The target was a DNA-binding HxlR family transcriptional regulator from Actinomycetes.

Target sequence: MRAQTEKAVREWQHTCAAEIAATVLAGAWKPVIMHELREAGVLRFRELARRTGGLSERGLTRQLRELEEDGLVARQVYPQVPPKVEYRLTEVGEEAQEVLDVMARWGRGYAARFGPGEPS

Starting minibinder sequence: DDGLTDEERLAQLEREEDELLRRLAEARQRAIAGEPGAKEENRRLVVRFFAVFFARMPLVSRIARAARQ

The two are predicted to dock like this:
């Protein structure tokens, strides 16, 4: 865990558990990175960089390090020549992505019920 | 609507997020110290964090899509 995540996990009962989610998910590109890893299963750095093309390689490296440190992404290095580095979601990372999916699913249902052309 | 690009608007939201996280941690410490109102302040900051979180999602999506061509 990152230091700020560890503090939130240790201390959240003085406030609320949603603070942990805010701390872990902070970083604008983390939802997109997790989505792309879930869709592909496994990606190398360059493949992920192409899918997140608006984020610099330095920015992508930083976001991946934070996700790995907080246990949402696993990084695997294969010591071959040249070295192969792969990224995937962990079980915890998949659970975090599912929270976002549930919210999207609920939102689509709400729009279908109350959107244009379907007054309640 | 103020002439900001998606990238500029995203940078603004990222700065707001950083400030919100700092204030969240500070409010938590005041709640631990027993300061009246600190838990409520922390809760308001969490709500505001998620407003920022959702506001930036379409920006990131558009930027990423445009970069893919």
């Amino acid at each position: 865990m990152r230091a700020q995540t560890e503090k939130a996990v240790r201390e959240w009962q003085h406030t609320c558990a949603a603070e942990i989610a805010a701390t872990v998910l902070a970083g604008a590109w983390k939802p997109v990175i997790m989505h792309e890893l879930r869709e592909a299963g496994v990606l190398r750095f360059r493949e992920l960089a192409r899918r997140t093309g608006g984020l610099s390689e330095r920015g992508l490296t930083r976001q991946l390090r934070e996700l790995e440190e907080d246990g949402l992404v696993a990084r695997q290095v294969y010591p071959q020549v040249p070295p192969k580095v792969e990224y995937r979601l962990t079980e915890v990372g998949e659970e975090a992505q599912e929270v976002l999916d549930v919210m999207a699913r609920w939102g689509r249902g709400y729009a279908a019920r109350f959107g244009p052309g379907e007054p309640s | 609507d103020d002439g900001l690009t998606d990238e500029e608007r995203l940078a603004q939201l990222e700065r707001e997020e950083d400030e919100l996280l700092r204030r969240l941690a500070e409010a938590r410490q005041r709640a631990i110290a027993g300061e009246p109102g600190a838990k409520e302040e922390n809760r308001r900051l969490v709500v505001r964090f998620f407003a920022v979180f959702f506001a930036r999602m379409p920006l990131v999506s558009r930027i990423a899509r445009a970069a893919r061509q």

All structures and effects on binding described here were computational predictions, not measurements.

## Design 1: M57I

M57I was predicted to bind more weakly than the starting design, which remained the reference. On the binder's second helix, M57 had grazed target P31, whereas isoleucine made no lasting contact. The shorter, branched side chain may have lacked the reach of methionine.

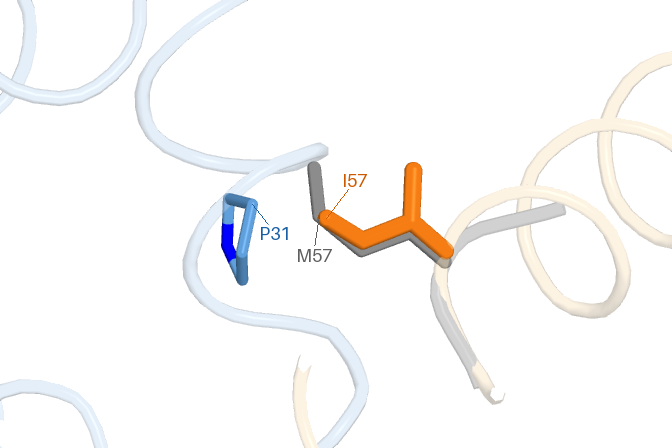
M57I near target P31, with the old side chain in gray, the new one in orange and the target in blue. The close-ups each come from a single predicted structure, whose polar contacts are dashed; some don't hold up in repeat predictions, and the text doesn't count them.

## Design 2: E17F

E17F was predicted to be strongly deleterious. In the reference, E17 on the first helix lay against target A26 and hydrogen-bonded to the backbone of target G27. Phenylalanine's side chain cannot form that bond, a plausible cause, although the mutant could not be placed reliably on the target.

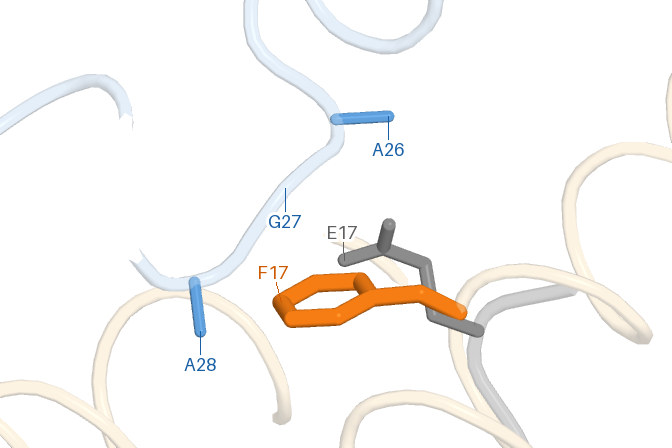
E17F beside target A26, G27 and A28.

## Design 3: R43E

R43E was predicted to bind more tightly and became the reference. R43, on the second helix, had no persistent partner, but glutamate settled against target C16, and nearby binder K39 gained a hydrogen bond to the backbone of target T15. Lying one helical turn from K39, the new negative charge may have helped orient the lysine.

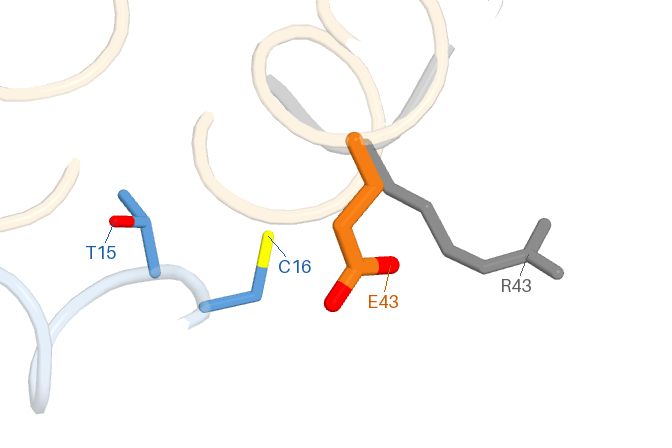
R43E with target T15 and C16.

## Design 4: N42R + F49Y

N42R + F49Y was expected to be a much weaker binder. On the second helix, N42 had touched target T15 and hydrogen-bonded to target E19, while F49 had covered target A22 and A26. Arginine may have been too long, or the tyrosine hydroxyl ill-suited to a nonpolar patch. With two mutations and no trustworthy model of the complex, the cause stayed unresolved.

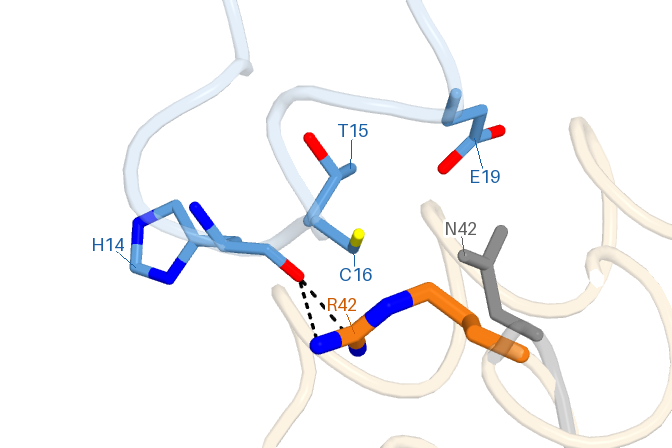
N42R among target H14, T15, C16 and E19.

## Design 5: R56E

R56E was predicted to bind much more tightly, and it joined R43E in the reference. R56, on the second helix, had hydrogen-bonded to the backbone of target L25 and G27 and rested on target A28. Glutamate kept only the A28 contact, so the contacts did not explain the gain. A negative charge may simply have suited these surroundings better than a positive one.

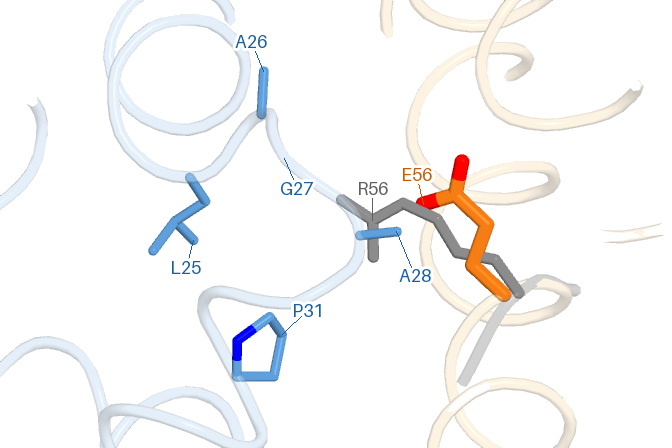
R56E alongside target L25, A26, G27, A28 and P31.

## Design 6: L21K + R68Q

L21K + R68Q was predicted to bind far more weakly. On the first helix, lysine still met target A26, but brought a charge to a nonpolar contact. Near the binder's C-terminus, R68 had brushed target E36, R50 and R51, and glutamine retained only the last two. Either mutation, or both, could have been responsible.

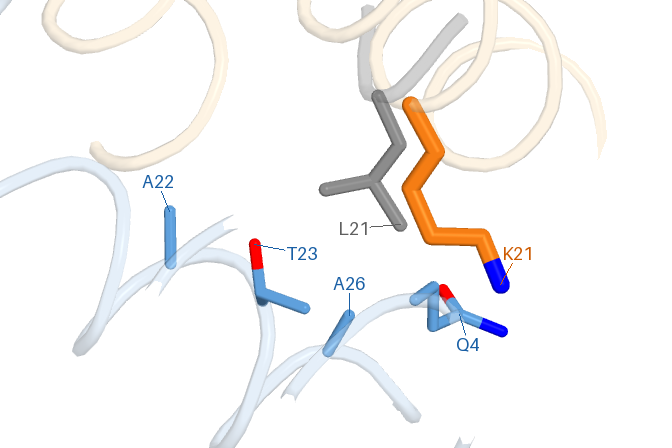
L21K near target A22, T23 and A26.

## Design 7: V46N

V46N was predicted to be highly deleterious. Like valine, asparagine at this second-helix position sat against target A18 and E19, and it even added a hydrogen bond to the E19 backbone. However, binder K39 lost its bond to target T15, and binder E43 and I63 lost touch with target C16 and G54, respectively. One new bond probably could not repay the cost of burying a polar amide.

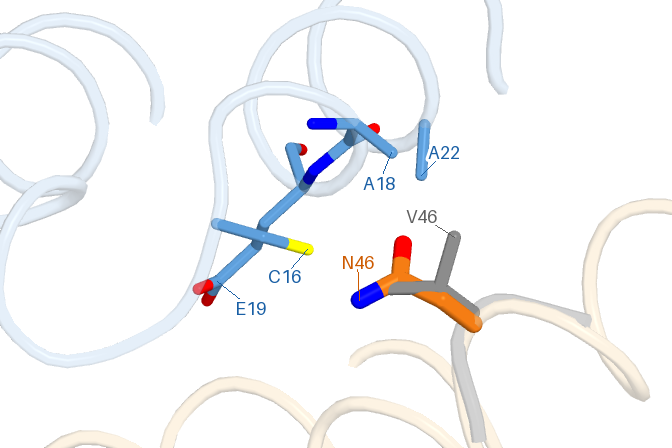
V46N facing target C16, A18, E19 and A22.

## Design 8: N42H

N42H was predicted to be neutral and was not kept. Histidine preserved the contact with target T15 and the hydrogen bond to target E19, and also leaned on E19. Elsewhere, binder L21 reached target A22, while binder K39 and E43 parted from target T15 and C16. These gains and losses may have canceled out.

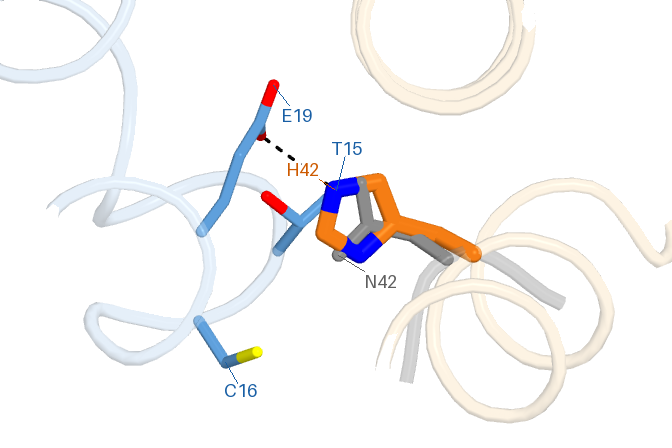
N42H with target T15, C16 and E19.

## Design 9: A25Y

A25Y was expected to bind about as well as the reference, which stayed unchanged. A25, on the first helix, had only skimmed target E19. Tyrosine added a glancing contact with target K7, while binder I63 lost target G54. The ring apparently found room but little to grip.

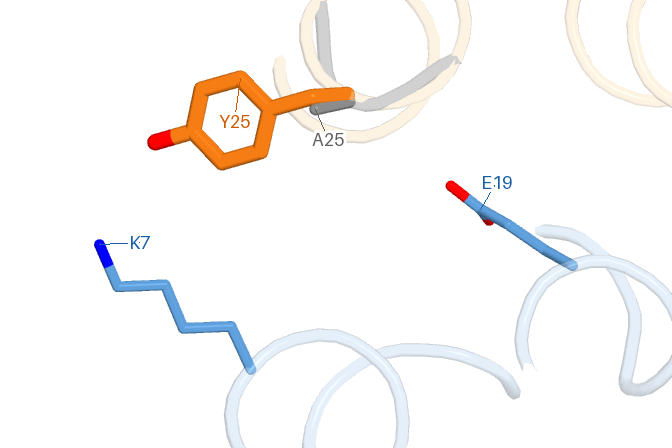
A25Y near target K7 and E19.

## Design 10: E56K

E56K was predicted to bind much more weakly. Lysine kept the contact with target A28. Binder L10 shifted from target W29 to A28, binder E14 gained a hydrogen bond to the A28 backbone, and binder M57 met target P31. Since both lysine and arginine fared far worse than glutamate here, charge seemed a likelier explanation than these rearrangements.

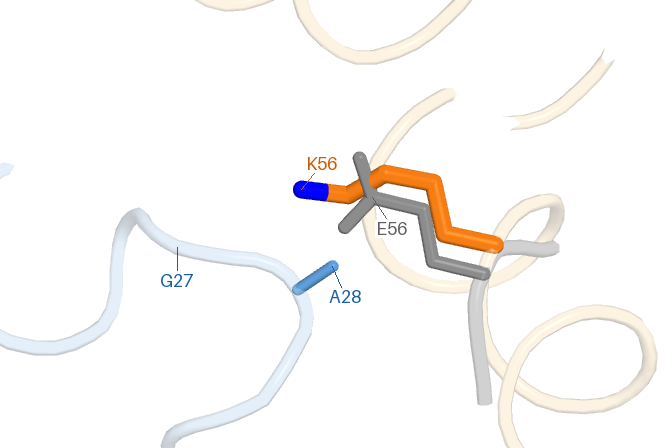
E56K beside target G27 and A28.

## Design 11: L24I + S61E

L24I + S61E was predicted to be beneficial, and both mutations entered the reference. On the first helix, L24 had made only faint contact with target E19 and A22, whereas isoleucine sat firmly against E19. Position 61, on the second helix, had no stable target contact before or after. Binder R68 also gained a hydrogen bond to the backbone of target R51. Closer packing or the added negative charge could have helped, but neither mutation was tested alone.

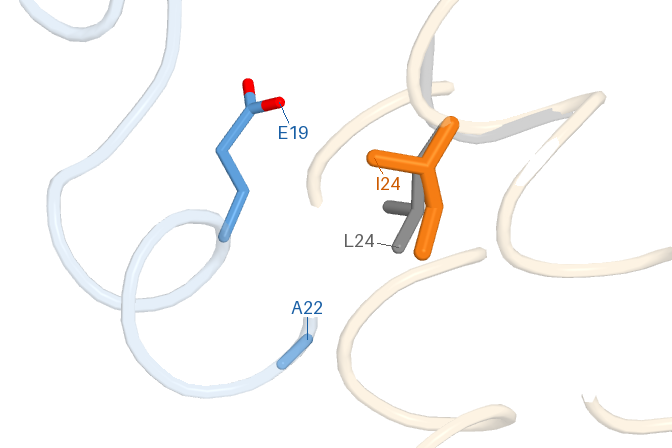
L24I with target E19 and A22.

## Design 12: P36E

P36E was predicted to be neutral, leaving the reference as it was. Neither proline nor glutamate in this loop between the binder's helices engaged the target. Farther away, binder L21 picked up target A22, and binder R68 lost its salt bridge to the target's own E36.

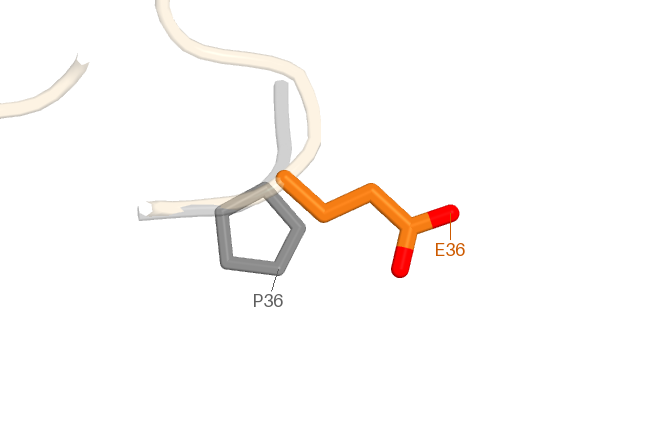
P36E, with no target residue close enough to be drawn.

## Design 13: L21I

L21I was expected to be an equally strong binder and was not carried forward. Isoleucine held the contact with target A26 and added target A22, while binder R68 came to rest against target R51. Exchanging one aliphatic side chain for another appeared to be tolerated, though the extra contacts brought no clear advantage.

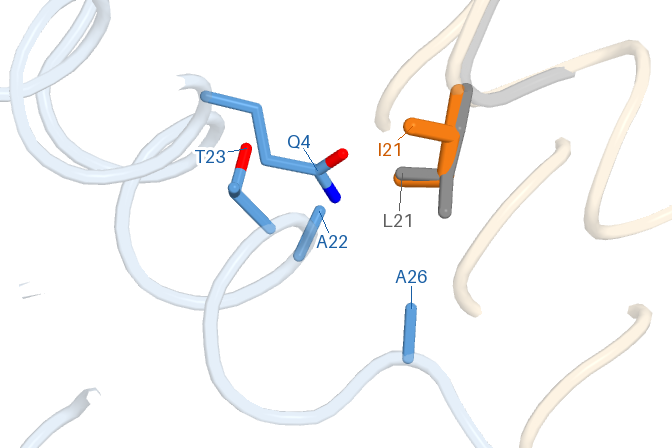
L21I facing target A22, T23 and A26.

## Design 14: F50D + A67G

F50D + A67G was predicted to be severely deleterious. On the second helix, F50 had covered target A21 and A22, and A67 had lain against target G53. The mutant gave no dependable binding arrangement. Aspartate would put a charge on a hydrophobic patch, and glycine would remove a methyl group and could loosen the helix, but their effects were not separated.

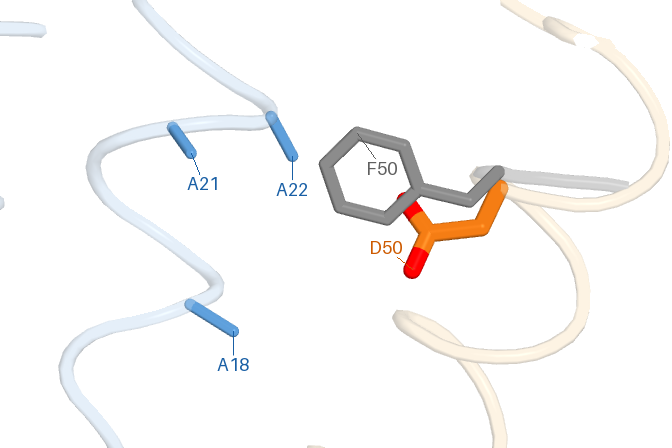
F50D laid onto the reference's pose, near target A18, A21 and A22.

## Design 15: L21K

L21K on its own was predicted to bind more weakly. Lysine again touched target A26, as leucine had. Together with the tolerance for isoleucine, this suggested that the site preferred a nonpolar side chain. It also implicated L21K in the larger loss of design 6, although the reference had changed since then.

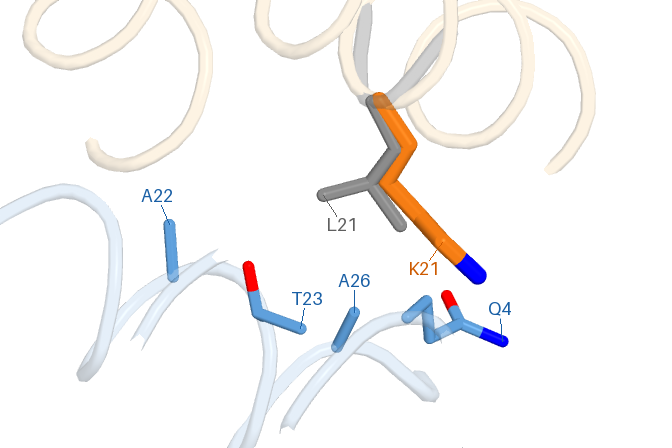
L21K alongside target A22, T23 and A26.

## Design 16: D18E + E56R

D18E + E56R was expected to be a weaker binder. Position 18, on the first helix, had no sustained target contact with either side chain. Arginine at 56 kept target A28 and restored the hydrogen bonds to the backbone of target L25 and G27. D18E was not isolated, but designs 5 and 10 pointed to the returning positive charge as the likely cause.

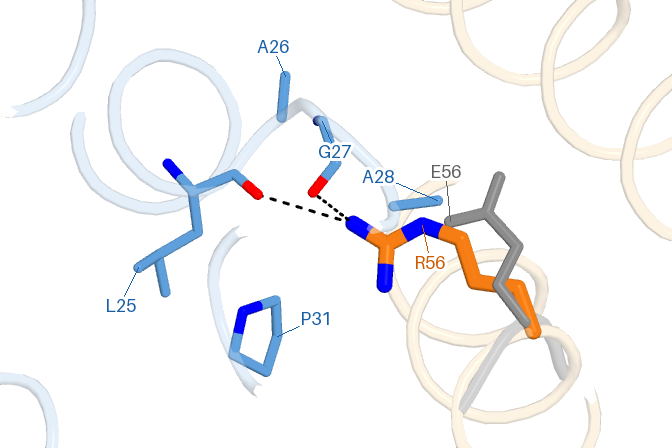
E56R with target L25, A26, G27, A28 and P31.

## The final design

The best design overall was design 11, which carried L24I + R43E + R56E + S61E. It had a confidently modelled interface and was predicted to bind much more tightly than the starting minibinder.

Final sequence: DDGLTDEERLAQLEREEDELLRRIAEARQRAIAGEPGAKEENERLVVRFFAVFFAEMPLVERIARAARQ

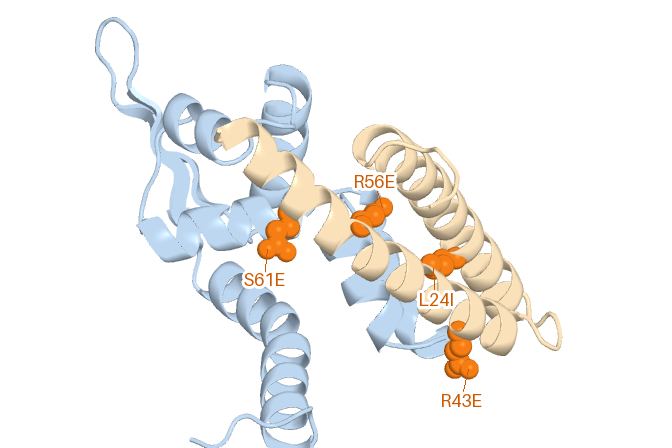
The final complex, with the target in pale blue, the binder in pale orange and the mutated side chains as orange spheres.

## What the predictions favored

The predictions favored a hydrophobic face along the binder's second helix. V46, F49 and F50 covered the target's alanines A18, A21, A22 and A26. Binder F53 and F54 reached target L25, P31, L100 and M103, and binder V60, I63 and A64 gathered around target W29, although these positions were never varied.

Polar contacts bordered that face. Binder E17 bonded to the backbone of target G27, and binder R28 formed salt bridges with target E11 and E19. Asparagine or histidine at binder position 42 also bonded to E19, and binder R68 paired with target E36.

Among the mutations, the clearest preferences were for glutamate at binder position 56, followed by glutamate at 43. Position 21 accepted leucine or isoleucine, and I24 with E61 was favored as a pair. The predictions argued against a positive charge at 56 or 21, asparagine at 46 and phenylalanine at 17, as well as the pairs N42R + F49Y and F50D + A67G. Matching each site's charge and polarity appeared to matter more than adding hydrogen bonds.